The target is the CRISPR system Cms protein Csm2 from Saprospira: MIKFNEDWIKGKLTSLGIKYAEQLGAALVEHEMTTSQIRNVYSEVKRIQATIKGVSLRESIAKEKKGKVEQEKIDKAYRSFLLLRPKVAYAAHREIGKWKGLRLFREAFEEMHKAVVEHGEHNGVLDTKKFKEAFWRFCDLFEAVLAFHKASGGRA

The starting binder is a 91-residue minibinder: SYKDYASEEFQESMIETTRIIIKFLEWVLANLDLEPSIRSYVESTLSNLKSALKKLSESDISAEEFAKLAKSKAFKDFDELAKILQKIMMQ

Modelled complex:
């Protein structure tokens, strides 16, 4: 199986990264991870993305730099992203009997998540532009994993 | 069944998960301005998780004792705190 490469998040999501998502999606099916378990995490990711999209849209329409209120919304979105790591880790152990598939997902999620945090935050200070770029690639990769999970026969 | 809780692989993964949760709650206390009641709940949950981590890490822990700790109030409290914190962070 192709190993995760953080440069897909920190730099460019290449065709090799999409092939990784295909292999991971198929492996999650083999370990009986359900679509609903993956989708629960995905819906939280999409809510965070929607918040960030809202800020970007309002700044574009207003044609001005984001203010304190809009930056606070970005900071809150980032904190919500930070919360996802312990939530995903704990979810992998709530449902005994299926934990191997959830563990595989958790480990992949943590590697992708770590790459976003490392790219966007330095010495406790968030670089909004870098965070948004890495987070978007994270969203694209995550969506690919979900799509290939379904294509490989993943159950709801 | 307690058989899955006897798995060394599962136990190591759960111990690591507990450490991840503890580090996150420590970060919360250091970085967020929380209402006193919520801060107290985080502090209580953190204390209980640290105690649970010590017991989960004992070399001769039984699968039954491991399962009891893994399903304990401390982990259920984290589950509830995650919901509360998510609301605070998304508002």
């Amino acid at each position: 199986m192709i190993k995760f490469n953080e440069d897909w998040i920190k730099g460019k999501l290449t065709s090799l990264g999409i092939k990784y998502a295909e292999q991971l999606g198929a492996a999650l099916v083999e370990h009986e991870m359900t679509t609903s378990q993956i989708r629960n995490v995905y819906s939280e990711v999409k809510r965070i993305q929607a918040t960030i999209k809202g800020v970007s849209l309002r700044e574009s329409i207003a044609k001005e730099k984001k203010g304190k209120v809009e930056q606070e919304k970005i900071d809150k979105a980032y904190r919500s992203f930070l919360l996802l790591r312990p939530k995903v880790a704990y979810a992998a152990h709530r449902e005994i009997g299926k934990w191997k598939g959830l563990r595989l997902f958790r480990e992949a999620f943590e590697e992708m998540h770590k790459a976003v945090v490392e790219h966007g935050e330095h010495n406790g200070v968030l670089d909004t532009k870098k965070f948004k770029e890495a987070f978007w690639r994270f969203c694209d990769l995550f969506e690919a994993v979900l799509a290939f999970h379904k294509a490989s026969g993943g159950r709801a | 069944s307690y058989k899955d809780y006897a798995s060394e692989e599962f136990q190591e993964s759960m111990i690591e998960t507990t450490r991840i949760i503890i580090k996150f709650l420590e970060w919360v206390l250091a970085n967020l301005d929380l209402e006193p009641s919520i801060r107290s709940y985080v502090e209580s949950t953190l204390s209980n998780l640290k105690s649970a981590l010590k017991k989960l890490s004992e070399s001769d822990i039984s699968a039954e004792e491991f399962a009891k700790l893994a399903k304990s109030k401390a982990f259920k409290d984290f589950d509830e705190l995650a919901k509360i914190l998510q609301k605070i962070m998304m508002q």

The site is a largely helical face of the target. Leu82, Leu83, Pro86, Ala89 and Tyr90 form a nonpolar strip leading to His93, Ile96 and Trp99, bordered by basic residues such as Arg47, Lys87 and Arg106. The binder meets it mainly with helices 2 and 5. None of these binders has been made or tested, so structures and binding effects alike are computed.

The first round changes aspartate 79 to tryptophan and methionine 90 to aspartate. With both in place, the target is predicted to be engaged better than by the starting design. Trp79 gives up a salt bridge to the target's Arg94 but spreads its ring across Lys87, Tyr90 and Arg94. Asp90 pairs with the target's Arg47, which methionine only rested against. Either could be responsible, and both go forward in the new parent.

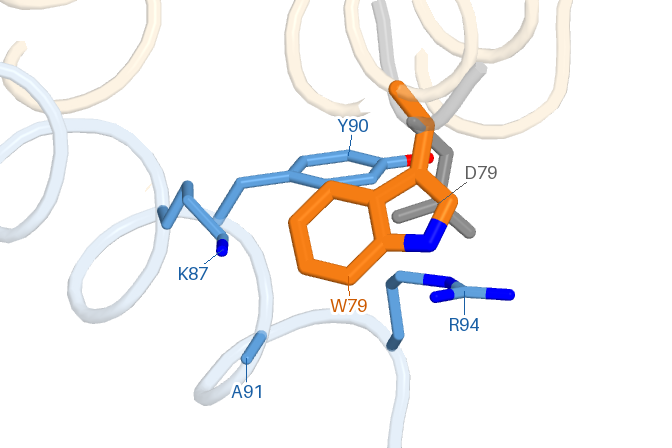
Aspartate 79 to tryptophan beside the target's Lys87, Tyr90 and Arg94, with the old side chain gray, the new one orange and target residues blue. Here and below, any dashes link polar atoms that lie close in one sampled model; only those that persist from model to model count as bonds in the text.

Round two changes tryptophan 79 back to aspartate and alanine 82 to leucine. In this variant, the modelled bond with the target is weaker than in the parent. Leu82 reaches the target's Pro86 and Tyr90 as well as Lys87, but Asp79 touches only Tyr90 and does not recover its salt bridge. The added leucine may not make up for the lost ring, though the two effects cannot be separated.

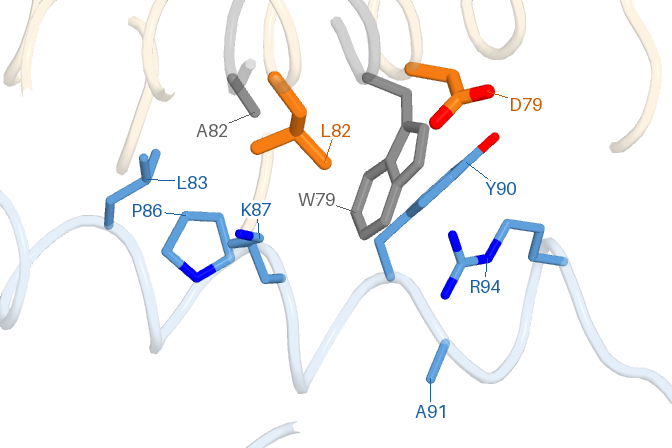
Tryptophan 79 to aspartate and alanine 82 to leucine, near the target's Pro86, Lys87, Tyr90 and Arg94.

Round three changes threonine 17 to asparagine and isoleucine 21 to phenylalanine. The predicted binding verdict is steady. Asn17 trades threonine's hydrogen bonds to the target's His93 and Arg106 for one to Glu110, while Phe21 lies against Leu83 instead of Tyr90. The contacts rearrange without net benefit, and the parent stays.

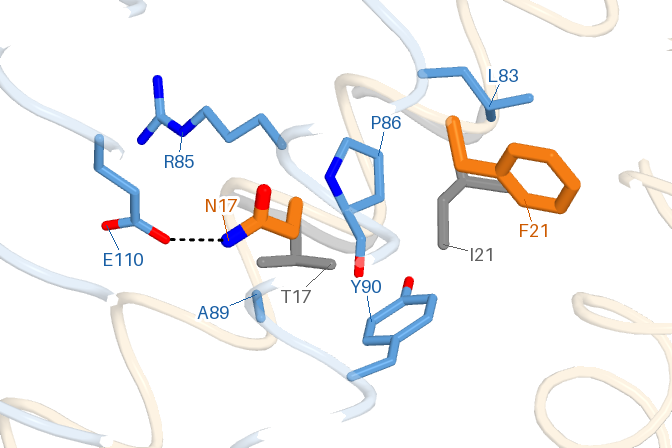
Threonine 17 to asparagine and isoleucine 21 to phenylalanine, near the target's Leu83, Tyr90 and Glu110, with the old binder laid onto the new pose.

Round four changes phenylalanine 24 to leucine. With leucine there, predicted engagement of the target is far worse than by the parent. The ring spans the target's Leu82, Leu83 and Pro86, whereas leucine reaches only Leu83. This patch seems to need a broad side chain as well as a nonpolar one.

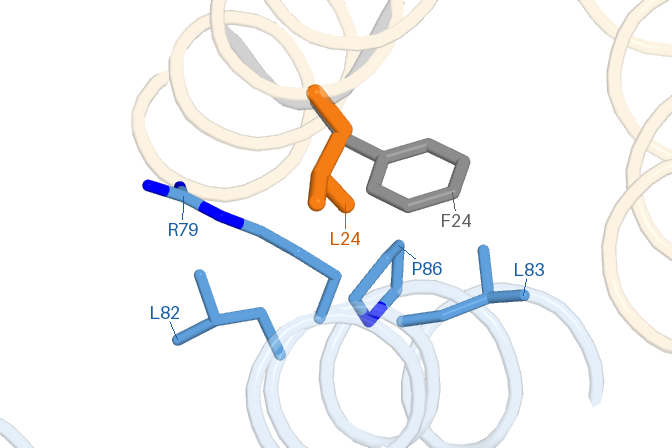
Phenylalanine 24 to leucine by the target's Leu82, Leu83 and Pro86, with the old binder laid onto the new pose.

Round five changes threonine 17 to asparagine alone. In this variant, the computed bond with the target is stronger than in the parent. Asn17 keeps the hydrogen bond to the target's Arg106, loses the one to His93, and nestles against Ala89, Ala92 and His93. Nearby, the binder's Ile20 moves from Pro86 to Ala89 and Glu110. The gain may come from a better local fit, and it suggests that Phe21 cancelled a benefit in round three. Asn17 joins the parent.

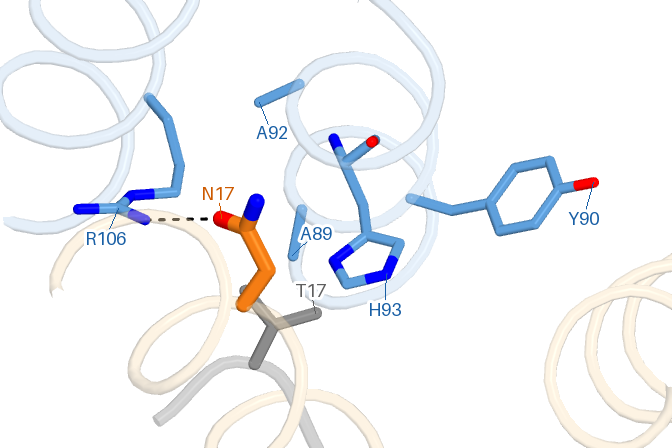
Threonine 17 to asparagine among the target's Ala89, Tyr90, Ala92, His93 and Arg106.

Round six changes asparagine 17 to methionine. The predicted verdict is that binding worsens. Methionine lies against the target's Ala89, Tyr90 and His93, but loses Ala92 and the hydrogen bond to Arg106. Since threonine also makes that bond, the position probably suits a compact polar group, with asparagine fitting best.

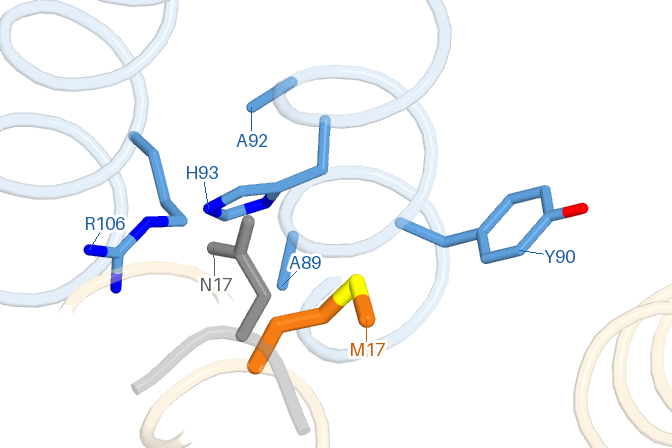
Asparagine 17 to methionine beside the target's Ala89, Tyr90, His93 and Arg106.

Round seven changes isoleucine 21 to threonine. With threonine in place, the target is expected to be engaged far worse than by the parent. Isoleucine sits against the target's Pro86 and Tyr90, while threonine just grazes Pro86. Both branch at the beta carbon, so the likely cost is lost nonpolar bulk and a hydroxyl in greasy surroundings.

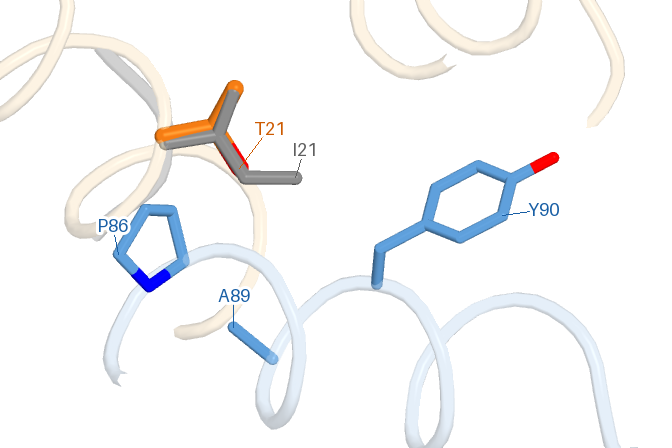
Isoleucine 21 to threonine near the target's Pro86, Ala89 and Tyr90.

Round eight changes tryptophan 79 to glutamate and methionine 89 to isoleucine. In this variant, the modelled bond is about as strong as in the parent, which is retained. Glu79 loses the target's Lys87 but hydrogen-bonds to Tyr90 and forms a salt bridge with Arg94, so polar contacts may stand in for the ring. Ile89 keeps the target's Arg79 and Leu83 and exchanges Ser80 for Lys76.

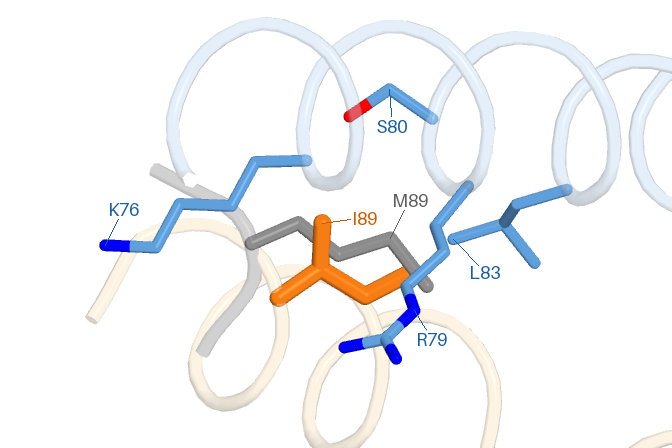
Methionine 89 to isoleucine among the target's Lys76, Arg79, Ser80 and Leu83.

Round nine changes leucine 32 to arginine and glutamine 86 to leucine. The computed verdict is worsened binding. Arg32 leaves the target's Arg79 for a salt bridge with Glu72. Leu86 cannot make glutamine's hydrogen bonds to the target's Ser80 and Lys87, and touches Lys76 instead. The binder also shifts on the site, so neither change can be blamed alone.

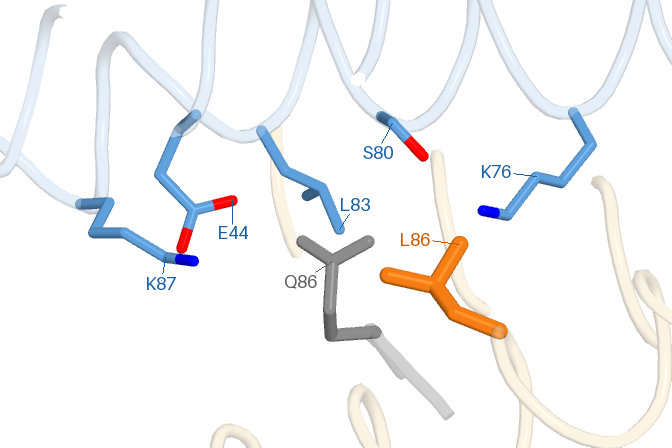
Glutamine 86 to leucine near the target's Lys76, Ser80, Leu83 and Lys87.

Round ten changes alanine 70 to aspartate and glutamine 86 to methionine. With these in place, predicted engagement is far worse than by the parent. Asp70 hydrogen-bonds to the target's His93, as the alanine backbone already does. Met86 rests against the target's Lys87 but forfeits both of glutamine's hydrogen bonds. That loss, shared with round nine, points to the amide, although Asp70 may contribute.

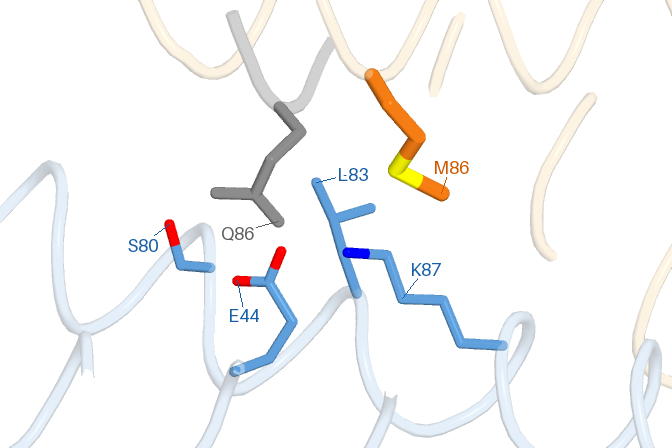
Glutamine 86 to methionine near the target's Ser80, Leu83 and Lys87.

Round eleven changes glutamate 9 to leucine. In this variant, the predicted bond is far weaker than in the parent. Glu9 lies against the target's Trp99, whereas Leu9 finds no consistent partner and the binder adopts a different pose. One lost contact hardly explains so much, but an acid near the target's Arg103 and Arg106 may help orient the helix.

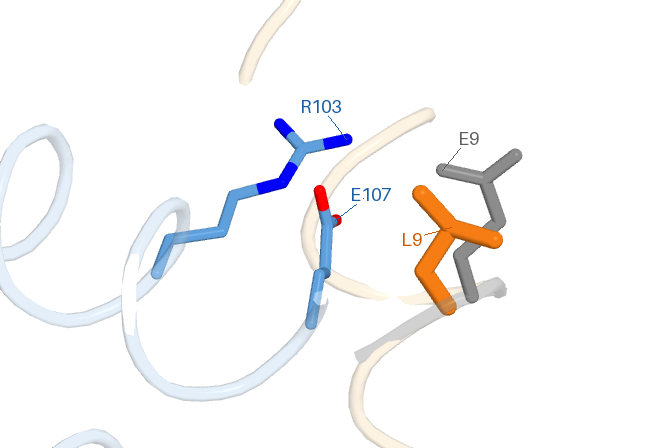
Glutamate 9 to leucine near the target's Arg103 and Glu107, with the old binder laid onto the new pose.

Round twelve changes isoleucine 20 to alanine and phenylalanine 78 to tyrosine. The modelled verdict is much worsened binding. Alanine loses the target's Arg85 and only brushes Ala89 and Glu110. Tyr78 keeps the target's Tyr90 but loses Pro86. Both changes thin the contact along the nonpolar strip, and either could be costly.

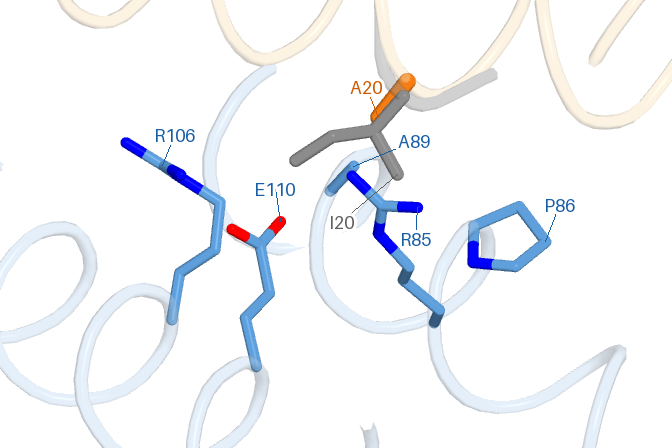
Isoleucine 20 to alanine beside the target's Arg85, Ala89 and Glu110.

Round thirteen changes glutamate 9 to tryptophan and methionine 14 to leucine. With this pair, the target is predicted to be engaged far worse than by the parent. Leu14 keeps methionine's contact with the target's His93, but Trp9 leaves Trp99 for Arg106 and Glu107. The pose shifts, and the binder's Phe10 and Ser13 also lose Trp99. The echo of round eleven makes position 9 the likelier cause.

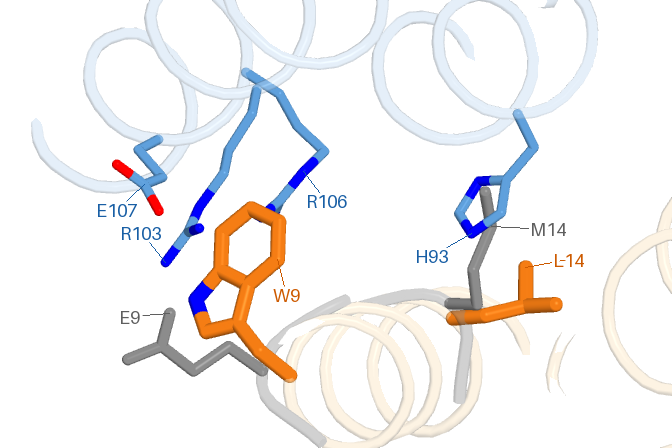
Glutamate 9 to tryptophan and methionine 14 to leucine, near the target's His93, Arg106 and Glu107, with the old binder laid onto the new pose.

Round fourteen changes isoleucine 20 to leucine and isoleucine 21 to leucine. In this variant, the computed bond is far weaker than in the parent. Both leucines keep the old partners, and Leu20 adds the target's Arg106. Elsewhere, the binder's Ser13 loses a backbone hydrogen bond with Arg106, and its Phe24 loses Leu82. These differences explain little of so large a drop, though the altered branching may disturb a close fit.

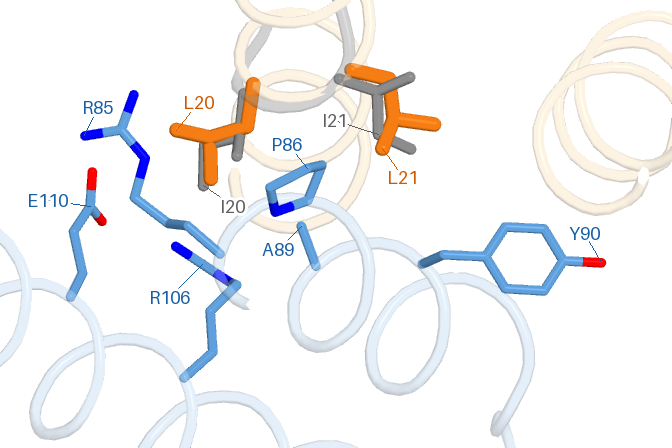
Isoleucines 20 and 21 to leucine, against the target's Arg85, Pro86, Ala89, Tyr90 and Glu110.

Round fifteen changes glutamine 91 to tryptophan. The predicted verdict is that binding worsens greatly. The terminal glutamine only skims the target's Lys76, while Trp91 gains hydrogen bonds with Arg47 and Ser80. But the pose shifts, and at the other end of the interface the binder's Tyr5 loses Ile96, and its Glu9 and Phe10 lose Trp99. The local gain seems to come at their expense.

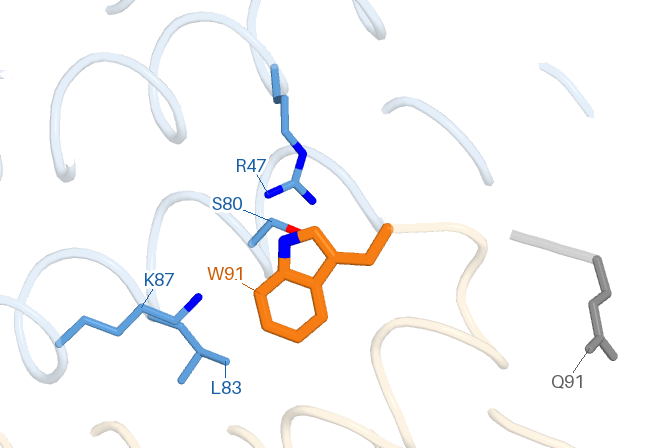
Glutamine 91 to tryptophan by the target's Arg47 and Ser80, with the old binder laid onto the new pose.

Round sixteen changes methionine 89 to isoleucine alone. With isoleucine in place, the target is predicted to be engaged about as well as by the parent, which stays. Ile89 keeps the target's Arg79 and trades Ser80 and Leu83 for Lys76. Since this change is roughly neutral by itself, Glu79 was probably a fair substitute for tryptophan in round eight.

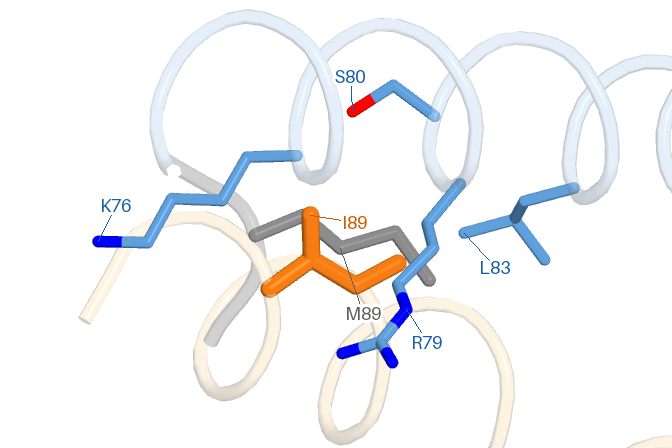
Methionine 89 to isoleucine near the target's Lys76, Arg79, Ser80 and Leu83.

The best design is the one from round five, carrying Asn17, Trp79 and Asp90. It is predicted to bind far better than the start, with a confidently modelled interface.

Its sequence is: SYKDYASEEFQESMIENTRIIIKFLEWVLANLDLEPSIRSYVESTLSNLKSALKKLSESDISAEEFAKLAKSKAFKDFWELAKILQKIMDQ

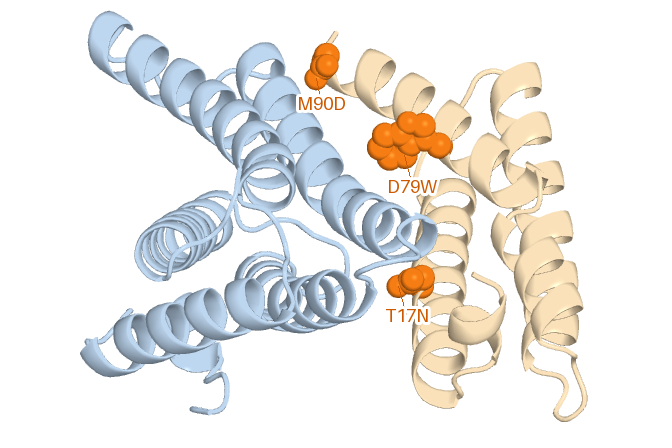
The whole final complex, with the target pale blue, the binder pale orange and the side chains that differ from the start as orange spheres.

For this target, the predictions favor a closely fitted nonpolar core. The binder's Phe24 covers the target's Leu82, Leu83 and Pro86, and its Ile21 meets Pro86 and Tyr90. Shrinking either is costly. The binder's Ile20 and Phe78 also look worth keeping, though they were changed only in pairs.

Around that core, the predictions favor polar side chains on the binder: asparagine at 17 by the target's His93 and Arg106, glutamate at 9 by Trp99, and probably glutamine at 86 for Ser80 and Lys87. Aspartate at 90, facing the target's Arg47, helps in combination with tryptophan at 79. There is some latitude on helix 5, where position 79 appears to accept glutamate and position 89 takes methionine or isoleucine. The changes to avoid are nonpolar replacements at 9, 17 and probably 86, leucines at both 20 and 21, and a bulky ring at the C-terminus, whose new contacts come with the loss of the grip on the target's Ile96 and Trp99.